Student: The target is a bacterial DsrE/DsrF-like family protein: MKKFLVVPLMMMMYTGYAQTTDAQLRQNREYTGAVAKQKQYHAIYQLDKNDPKVIQKAIRNINNALNDPRLKGKLQIELVAFSAGTDAYLKGNEYEEALKALVGRGVIVAQCQNTLEERKIPKEQLYDFIALVPSGNGELIIRQAEGWSVVKP

The starting minibinder is: VTQAEVYRQLKAALRELKRKYYKSGGADYSKYREARFKLYLKYKKLKKGGTSADYEELDKELREYRRALRSQ

Computed backbone of the complex, before any changes:
């Protein structure tokens, strides 16, 4: 009686590295994102580059996060600048109004004091509304220990 | 001289300063930053508005500055 050999062969046809199914693809398409179950969310964004595209992306991504309907009214953000990213906060650049708008949305915009010292940048050359922190890396460490998400845009 | 004409002069000065800095390969960022800060202060003064004499003074300062940039 050879009927048992047919069953193993049928299982081999179904058990290999089966191709991704249309049902799996449809199930993925139906995903709509994580549910924001916590009452508050916190993120610190690090800005260490002076490339205009990177600076503009950081500002855009922060605004997108603040506009996320799952996070609206629940999200606190800090933008900390250090190294070359300090250039985003210096008077005479193109970012003053965008940074003011972030502050108006409750974003903390903070500058590493160590970077100012290392680069010999007088603090009066920062926009007047920029907060000062002793170190950018210290700010990241403290916020991470507090459960803040650490983002690099 | 109008506020708008002075603003054009200021934008030109900033553009020329930036071009000179990047053409040098960023050789002296602190000098560039100080010059940009001085132009920012002129921009804030211009934005506040003023008299015709104020605009004429700013225009003269910006034209002299642009000449200095071109001569090095």
């Amino acid at each position: 009686m050879k009927k048992f050999l047919v069953v193993p062969l049928m299982m081999m046809m179904y058990t290999g590295y089966a191709q991704t199914t249309d049902a799996q693809l449809r199930q993925n398409r139906e995903y709509t994102g994580a549910v924001a179950k916590q009452k508050q969310y916190h993120a610190i964004y690090q800005l260490d580059k002076n490339d205009p595209k990177v600076i503009q992306k950081a500002i855009r991504n922060i605004n997108n996060a603040l506009n996320d309907p799952r996070l609206k009214g629940k999200l606190q953000i800090e933008l900390v600048a250090f190294s070359a990213g300090t250039d985003a906060y210096l008077k005479g650049n193109e970012y003053e109004e965008a940074l003011k708008a972030l502050v108006g949305r409750g974003v903390i915009v903070a500058q590493c004091q160590n970077t100012l010292e290392e680069r010999k940048i007088p603090k009066e050359q920062l926009y007047d509304f920029i907060a000062l922190v002793p170190s950018g890396n210290g700010e990241l460490i403290i916020r991470q220990a507090e459960g803040w998400s650490v983002v690099k845009p | 001289v109008t506020q708008a004409e002075v603003y054009r002069q200021l934008k030109a000065a900033l553009r020329e300063l930036k071009r000179k800095y990047y053409k040098s390969g960023g050789a002296d960022y602190s000098k560039y930053r100080e010059a940009r800060f001085k132009l920012y202060l002129k921009y804030k003064k211009l934005k506040k508005g003023g008299t015709s004499a104020d605009y004429e003074e700013l225009d003269k300062e910006l034209r002299e500055y642009r000449r200095a940039l071109r001569s090095q």

Tutor: Every structure and every effect on binding here is a computed prediction, not a measurement.

Student: The first round makes K11→L in the binder's first helix. What happens?

Tutor: It is predicted to weaken binding. Neither version docks convincingly, so no contacts explain the difference. The starting design remains the current lead.

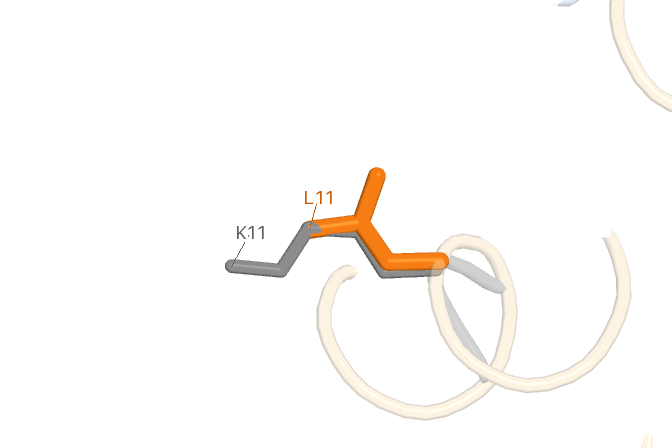
K11→L, with the old binder overlaid on the new pose: old side chain gray, new orange, and no target residue (blue in close-ups) near enough to draw. Here and below, any dashes link polar atoms that lie close in one sampled model; a bond that most other predictions lack is treated as absent in the text.

Student: What about R33→K, in the second helix?

Tutor: This is also expected to be a weaker binder. The positive charge is retained, but there is still no reliable pose to interpret. We keep the starting design.

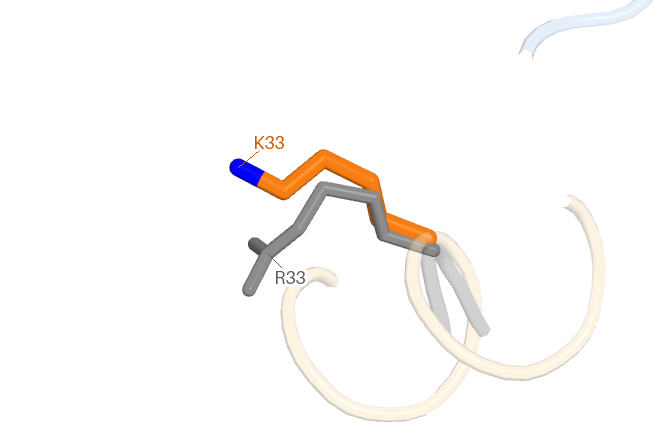
R33→K, with the old binder overlaid on the new pose and no target residue near enough to draw.

Student: And K11→L together with K18→A and F37→W?

Tutor: The modelled interface improves, and all three enter the current lead. A defined pose emerges: L11 rests against target G92 and N93, W37 lies against target K91, E124 and Q125, and A18 has no consistent partner. Tryptophan's broad ring plausibly suits the hydrocarbon stretches of those long polar side chains. K11→L did not help alone, but we cannot divide the credit further.

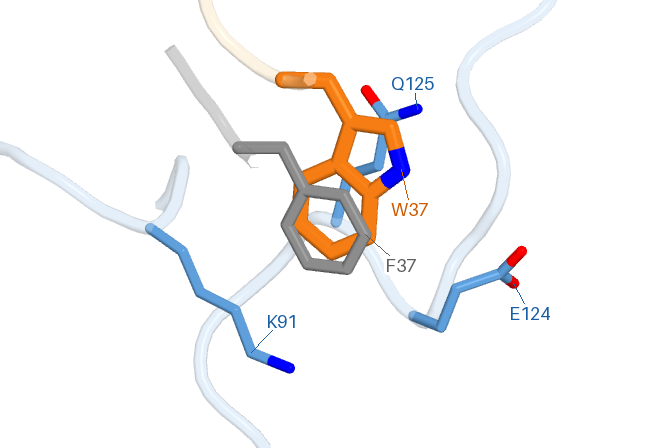
F37→W with target K91, E124 and Q125.

Student: How does Y7→I fare, in the first helix?

Tutor: It is predicted to diminish binding sharply, and is discarded. Y7 only grazes target N93 and E96, yet with isoleucine the pose becomes uncertain. Such slight contacts do not explain so large a loss.

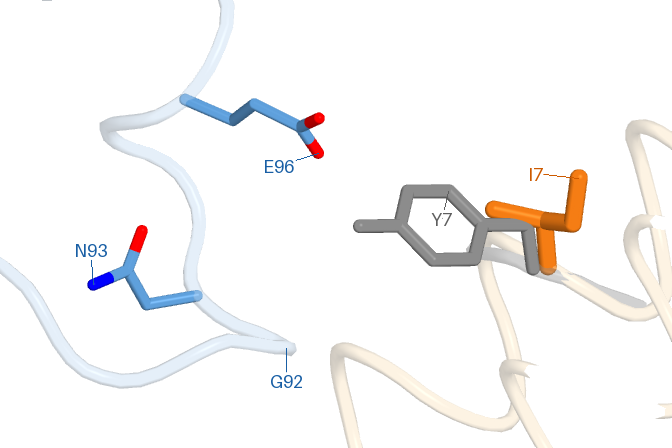
Y7→I overlaid on the earlier pose, with target G92, N93 and E96.

Student: Suppose we combine L14→Q, E34→Q and Y40→L.

Tutor: The modelled interface deteriorates badly, so the current lead stands. Binder L14 and Y40 both cover target G92, Y40 also meets K91, and E34 just brushes Q125. The variant has no dependable pose. Glycine leaves backbone exposed for close packing, which a polar residue at 14 or a smaller one at 40 may cover poorly.

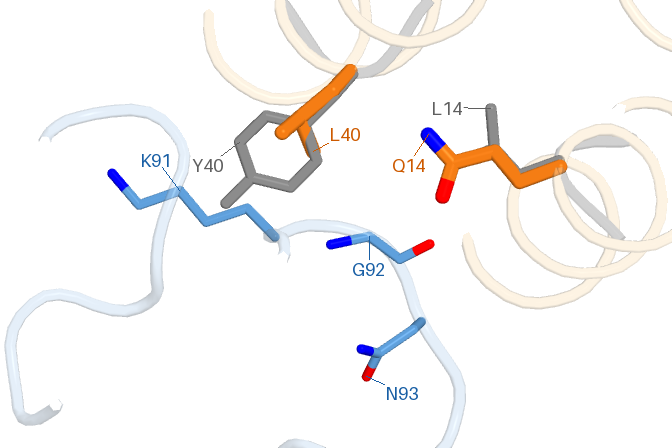
Y40→L and L14→Q overlaid on the earlier pose, with target K91, G92 and N93.

Student: What do Y29→Q, R33→W and R36→K do?

Tutor: They are predicted to be very damaging, and none is kept. In the current lead, loop residue Y29 hydrogen-bonds to target D87 and lies against R119 and I121. Binder R33 bonds to target Q125 and the K120 backbone, and R36 to the backbone of K91 and G92. Disturbing all three leaves no credible pose, and no single culprit.

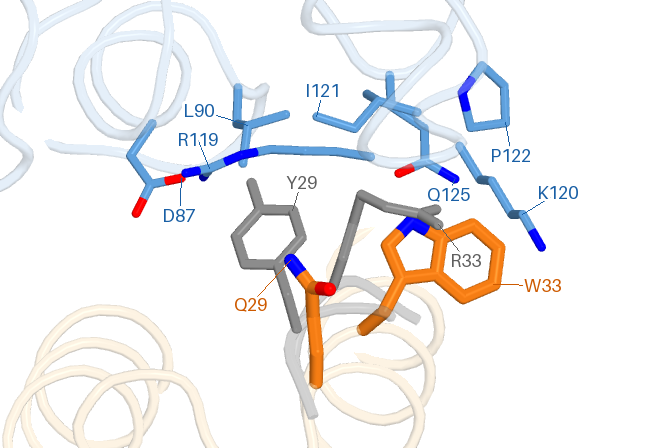
R33→W and Y29→Q overlaid on the earlier pose, with target residues including D87, R119, I121 and Q125.

Student: How about L11→R, R33→L and R36→L?

Tutor: Expect a much weaker binder, which we set aside. Leucine side chains cannot make the two arginines' hydrogen bonds, and R11 puts a charge where leucine met target G92 and N93. Any of these could explain why the model no longer settles on a pose.

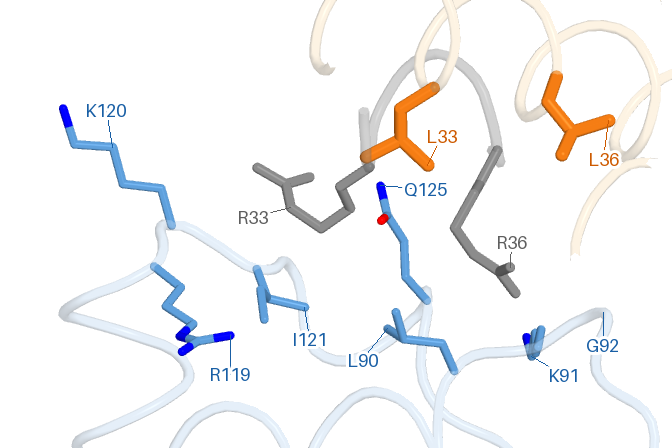
R33→L and R36→L overlaid on the earlier pose, with target residues including K91, G92, K120 and Q125.

Student: And L11→I, L14→V, R15→E and Y22→F, all in the first helix?

Tutor: The set is predicted to weaken binding greatly and is dropped, with docking again uncertain. Isoleucine and valine branch near the backbone and may fit target G92 less well than the leucines. E15 brings a negative charge near target E94, and F22 removes the hydroxyl from a ring touching target N50. Their separate effects are unknown.

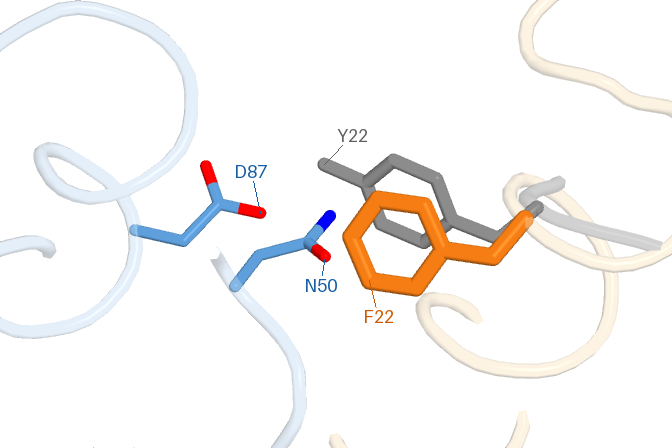
Y22→F overlaid on the earlier pose, with target N50 and D87.

Student: What does R33→N do alone?

Tutor: It is predicted to boost binding and joins the current lead. N33 keeps the hydrogen bond to target Q125 while giving up K120 and I121. Elsewhere, binder R36 loses its bond to target G92, but binder Y22 gains packing against target A84 and D87 and a bond to R119. The shorter polar side chain may let the binder settle more favorably.

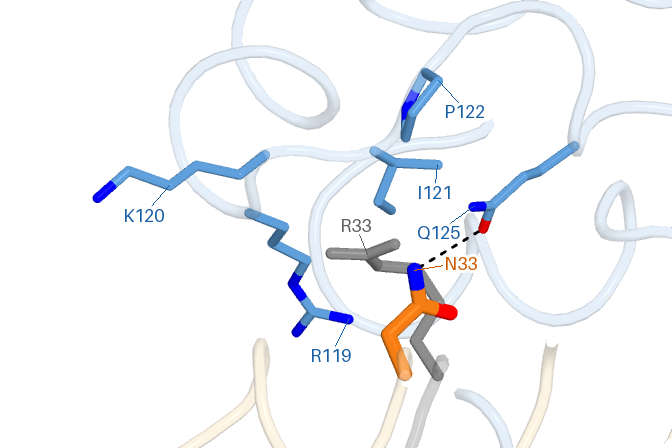
R33→N with target R119, K120, I121, P122 and Q125.

Student: Next come Y7→K, L14→F, E56→D and S71→A.

Tutor: This is expected to be a stronger binder, and all four are carried forward. Where L14 met target G92, F14 spreads across D87, L90 and N93. Binder A18 gains a backbone hydrogen bond to target N50, and binder Y21 reaches target A84 and R119, while Y22 leaves D87. The larger ring is a plausible cause, since the other three new residues make no lasting target contact, but it is not isolated here.

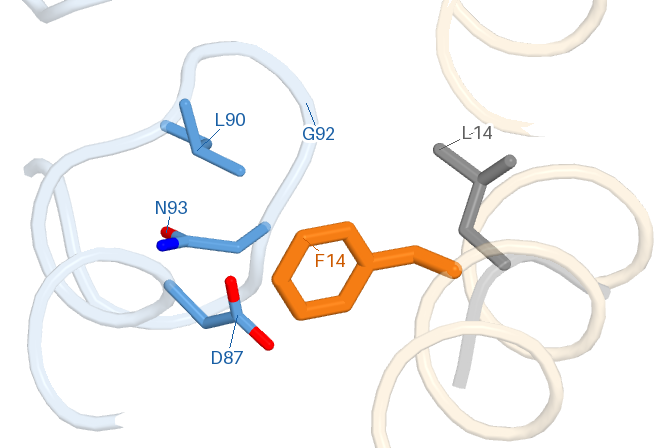
L14→F with target D87, L90, G92 and N93.

Student: What follows from F14→M, S30→E, G49→S and T51→A?

Tutor: The modelled interface deteriorates severely, so none is adopted. M14 only skims target G92, and the contacts of binder Y21 and the A18 backbone bond disappear. E30 trades serine's bond to the target R119 backbone for a salt bridge with K120, which apparently cannot compensate. Binder loop positions 49 and 51 stay clear of the target.

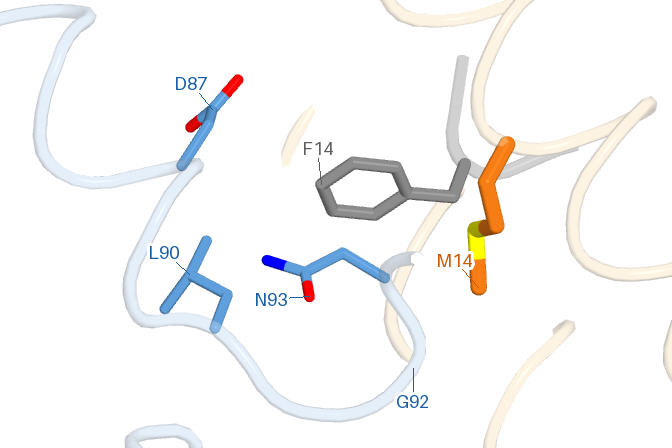
F14→M with target D87, L90, G92 and N93.

Student: And R36→V by itself?

Tutor: It is predicted to be highly damaging, and R36 stays. Arginine hydrogen-bonds to the target K91 backbone; with valine, no trustworthy pose remains. Valine lacks the reach and the donor groups, and is less suited to a helix, so several causes are possible.

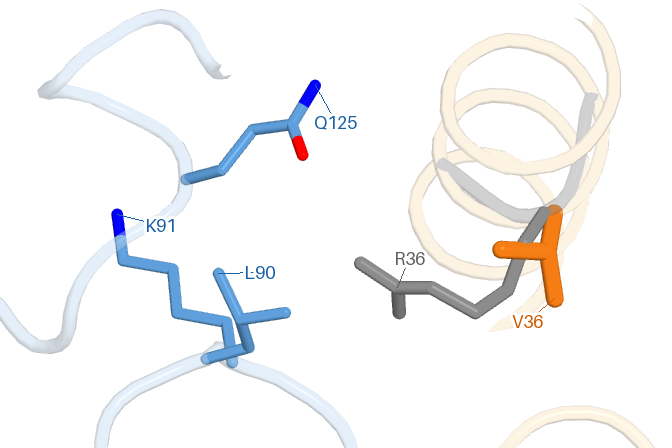
R36→V overlaid on the earlier pose, with target L90, K91 and Q125.

Student: What about Y22→W, Y29→E and S30→W?

Tutor: They are predicted to diminish binding substantially and are left behind. W22 gains contact with target S83, A84 and R119, but E29 and W30 lose their predecessors' hydrogen bonds to R119. The pose shifts, taking binder F14 off target L90 and N93. New contacts seem a poor trade when established ones are displaced.

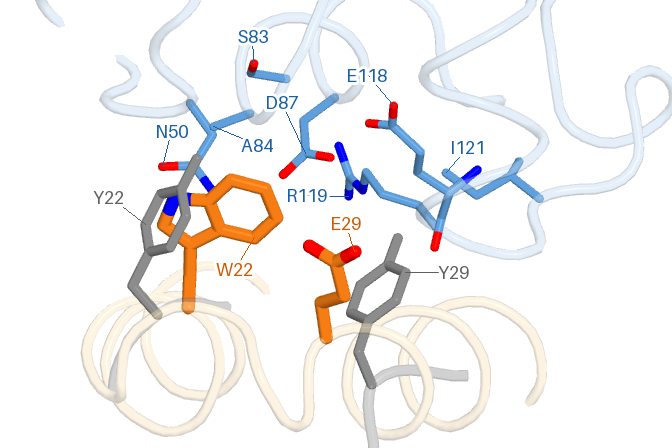
Y22→W and Y29→E with target residues including S83, A84, R119 and I121.

Student: Suppose we make A18→L, Y29→T and R36→A.

Tutor: That is expected to be a far weaker binder, so the current lead holds. The pose changes altogether: position 18 leaves target N50 for L90, K91 and Q125, while T29 and A36 lose their hold on the target. Leucine may crowd the close approach to N50, although the two shortened side chains could equally be responsible.

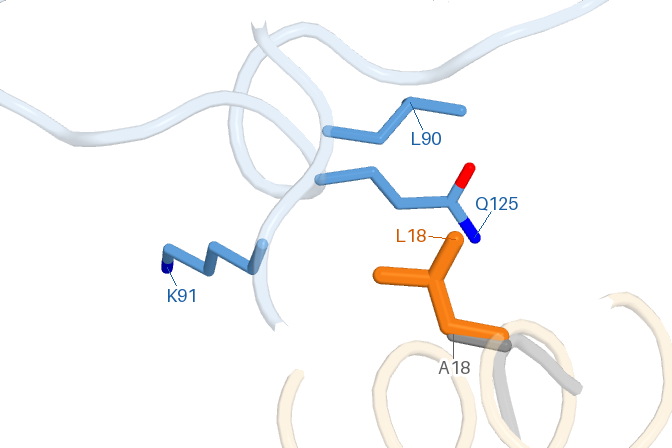
A18→L, with the old binder overlaid on the new pose, beside target L90, K91 and Q125.

Student: How do N33→L, R36→E and W37→Q fare?

Tutor: The modelled interface deteriorates markedly, and we keep none. Together they remove the side-chain donors for target Q125 and the K91 backbone, along with the ring spanning K91, E124 and Q125. The second helix probably loses much of its grip, and no reliable pose survives.

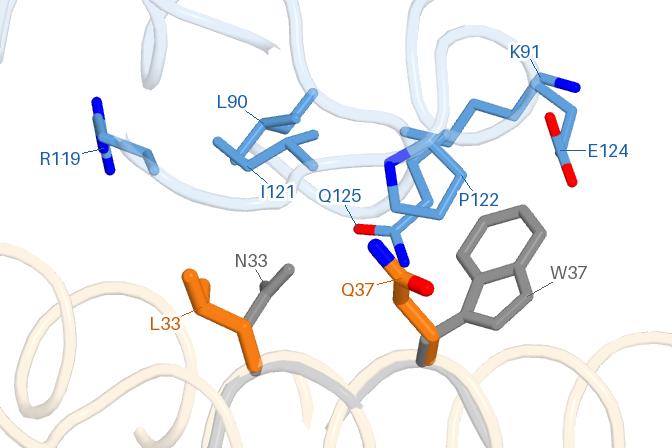
W37→Q and N33→L overlaid on the earlier pose, with target residues including K91, E124 and Q125.

Student: And R8→K, Y22→N and G49→S?

Tutor: These are predicted to strengthen binding, and all enter the current lead. N22 lightly touches target N50, while K8 and S49 have no persistent partner. Binder D28 gains a salt bridge with target K120, but Y29 and R36 lose their hydrogen bonds to the target. The contacts do not clearly explain the gain, though they suggest that R36 offers more than that one bond.

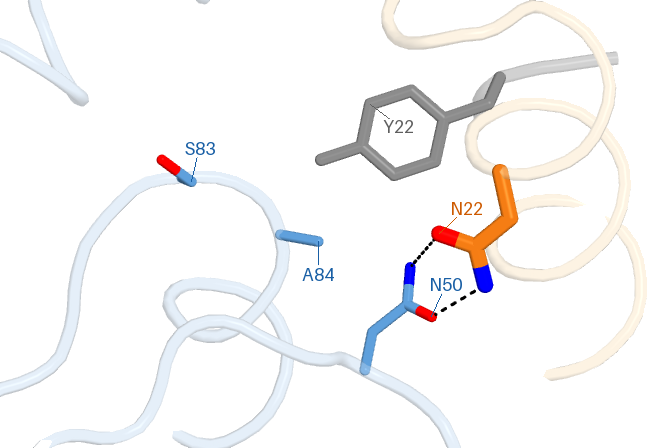
Y22→N with target N50, S83 and A84.

Student: What happens with R15→T, N22→R and E34→R?

Tutor: They are predicted to be tolerated, with essentially no change, so the current lead stays. T15 gives up packing against target P52 and a salt bridge with E94, and R34 loses a faint contact with Q125. R22 hydrogen-bonds to target N50 and touches D51. The gains and losses may cancel.

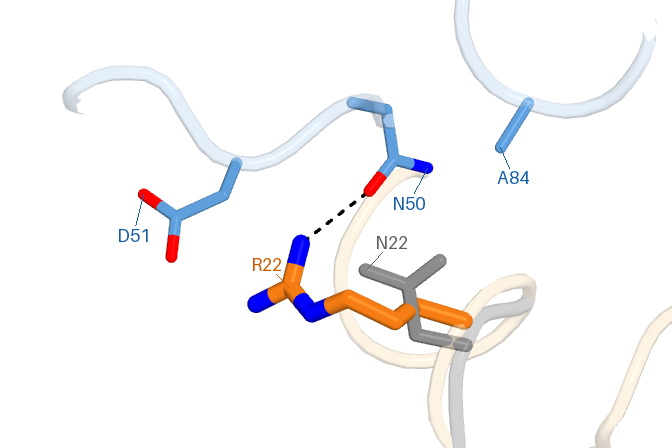
N22→R with target N50, D51 and A84.

Student: What does F14→M do alone?

Tutor: It is predicted to weaken binding greatly, and is rejected. F14 now covers target L90, G92 and N93, whereas methionine scarcely reaches G92. Binder A18 also loses target N50, and binder Y21 loses A84. Hydrophobicity alone seems insufficient: the rigid, flat ring may position the whole first helix.

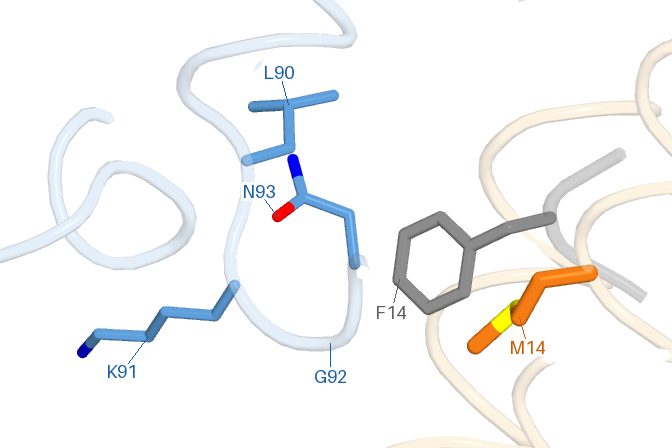
F14→M with target L90, K91, G92 and N93.

Student: And F14→N?

Tutor: This is predicted to diminish binding too, though less than methionine, so F14 stays. N14 hydrogen-bonds to target N93 and the G92 backbone, and binder R36 gains contacts with target L90, K91 and Q125. These may partly make up for the missing ring.

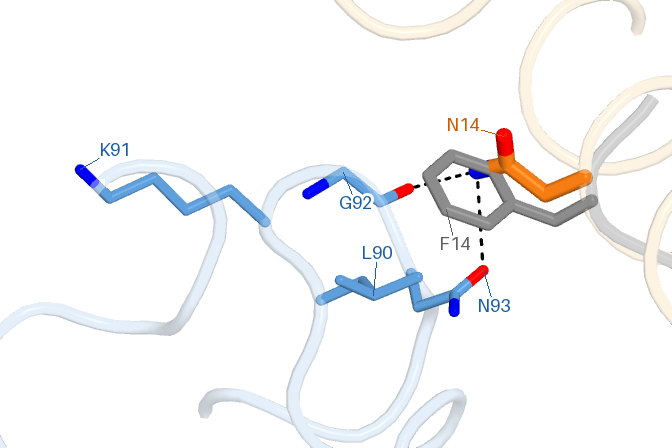
F14→N with target L90, K91, G92 and N93.

Student: Which design is best overall?

Tutor: The current lead, reached with R8→K, Y22→N and G49→S. It has a confidently modelled interface and is expected to be a much stronger binder than the starting design: VTQAEVKKQLLAAFRELARKYNKSGGADYSKYNEARWKLYLKYKKLKKSGTSADYDELDKELREYRRALRAQ

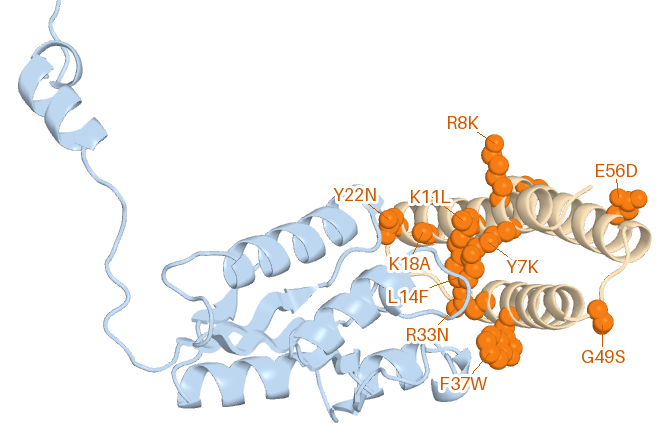
The final complex, with the target pale blue, the binder pale orange and side chains differing from the start as orange spheres.

Student: So what does this target want from a binder?

Tutor: The predictions favor broad packing over the target's loop from L90 to E94. In the binder, that means an aromatic ring at 14, with L11 against target N93 and E94, Y40 against K91 and G92, and W37 spanning K91, E124 and Q125. Around these, small A18 sits against target N50, and Y21 against A84 and R119. Binder D28 pairs with target K120, which S30 also touches, and R15 pairs with target E94, though that bridge appears replaceable.

Single mutations support phenylalanine at 14, asparagine over arginine at 33, and arginine over valine at 36. Support for the other interface residues comes from modelled contacts and combined mutations. The predictions argue against methionine or asparagine at 14, valine at 36, isoleucine at 7, and replacing several contacting residues together in ways that unseat the aromatic rings.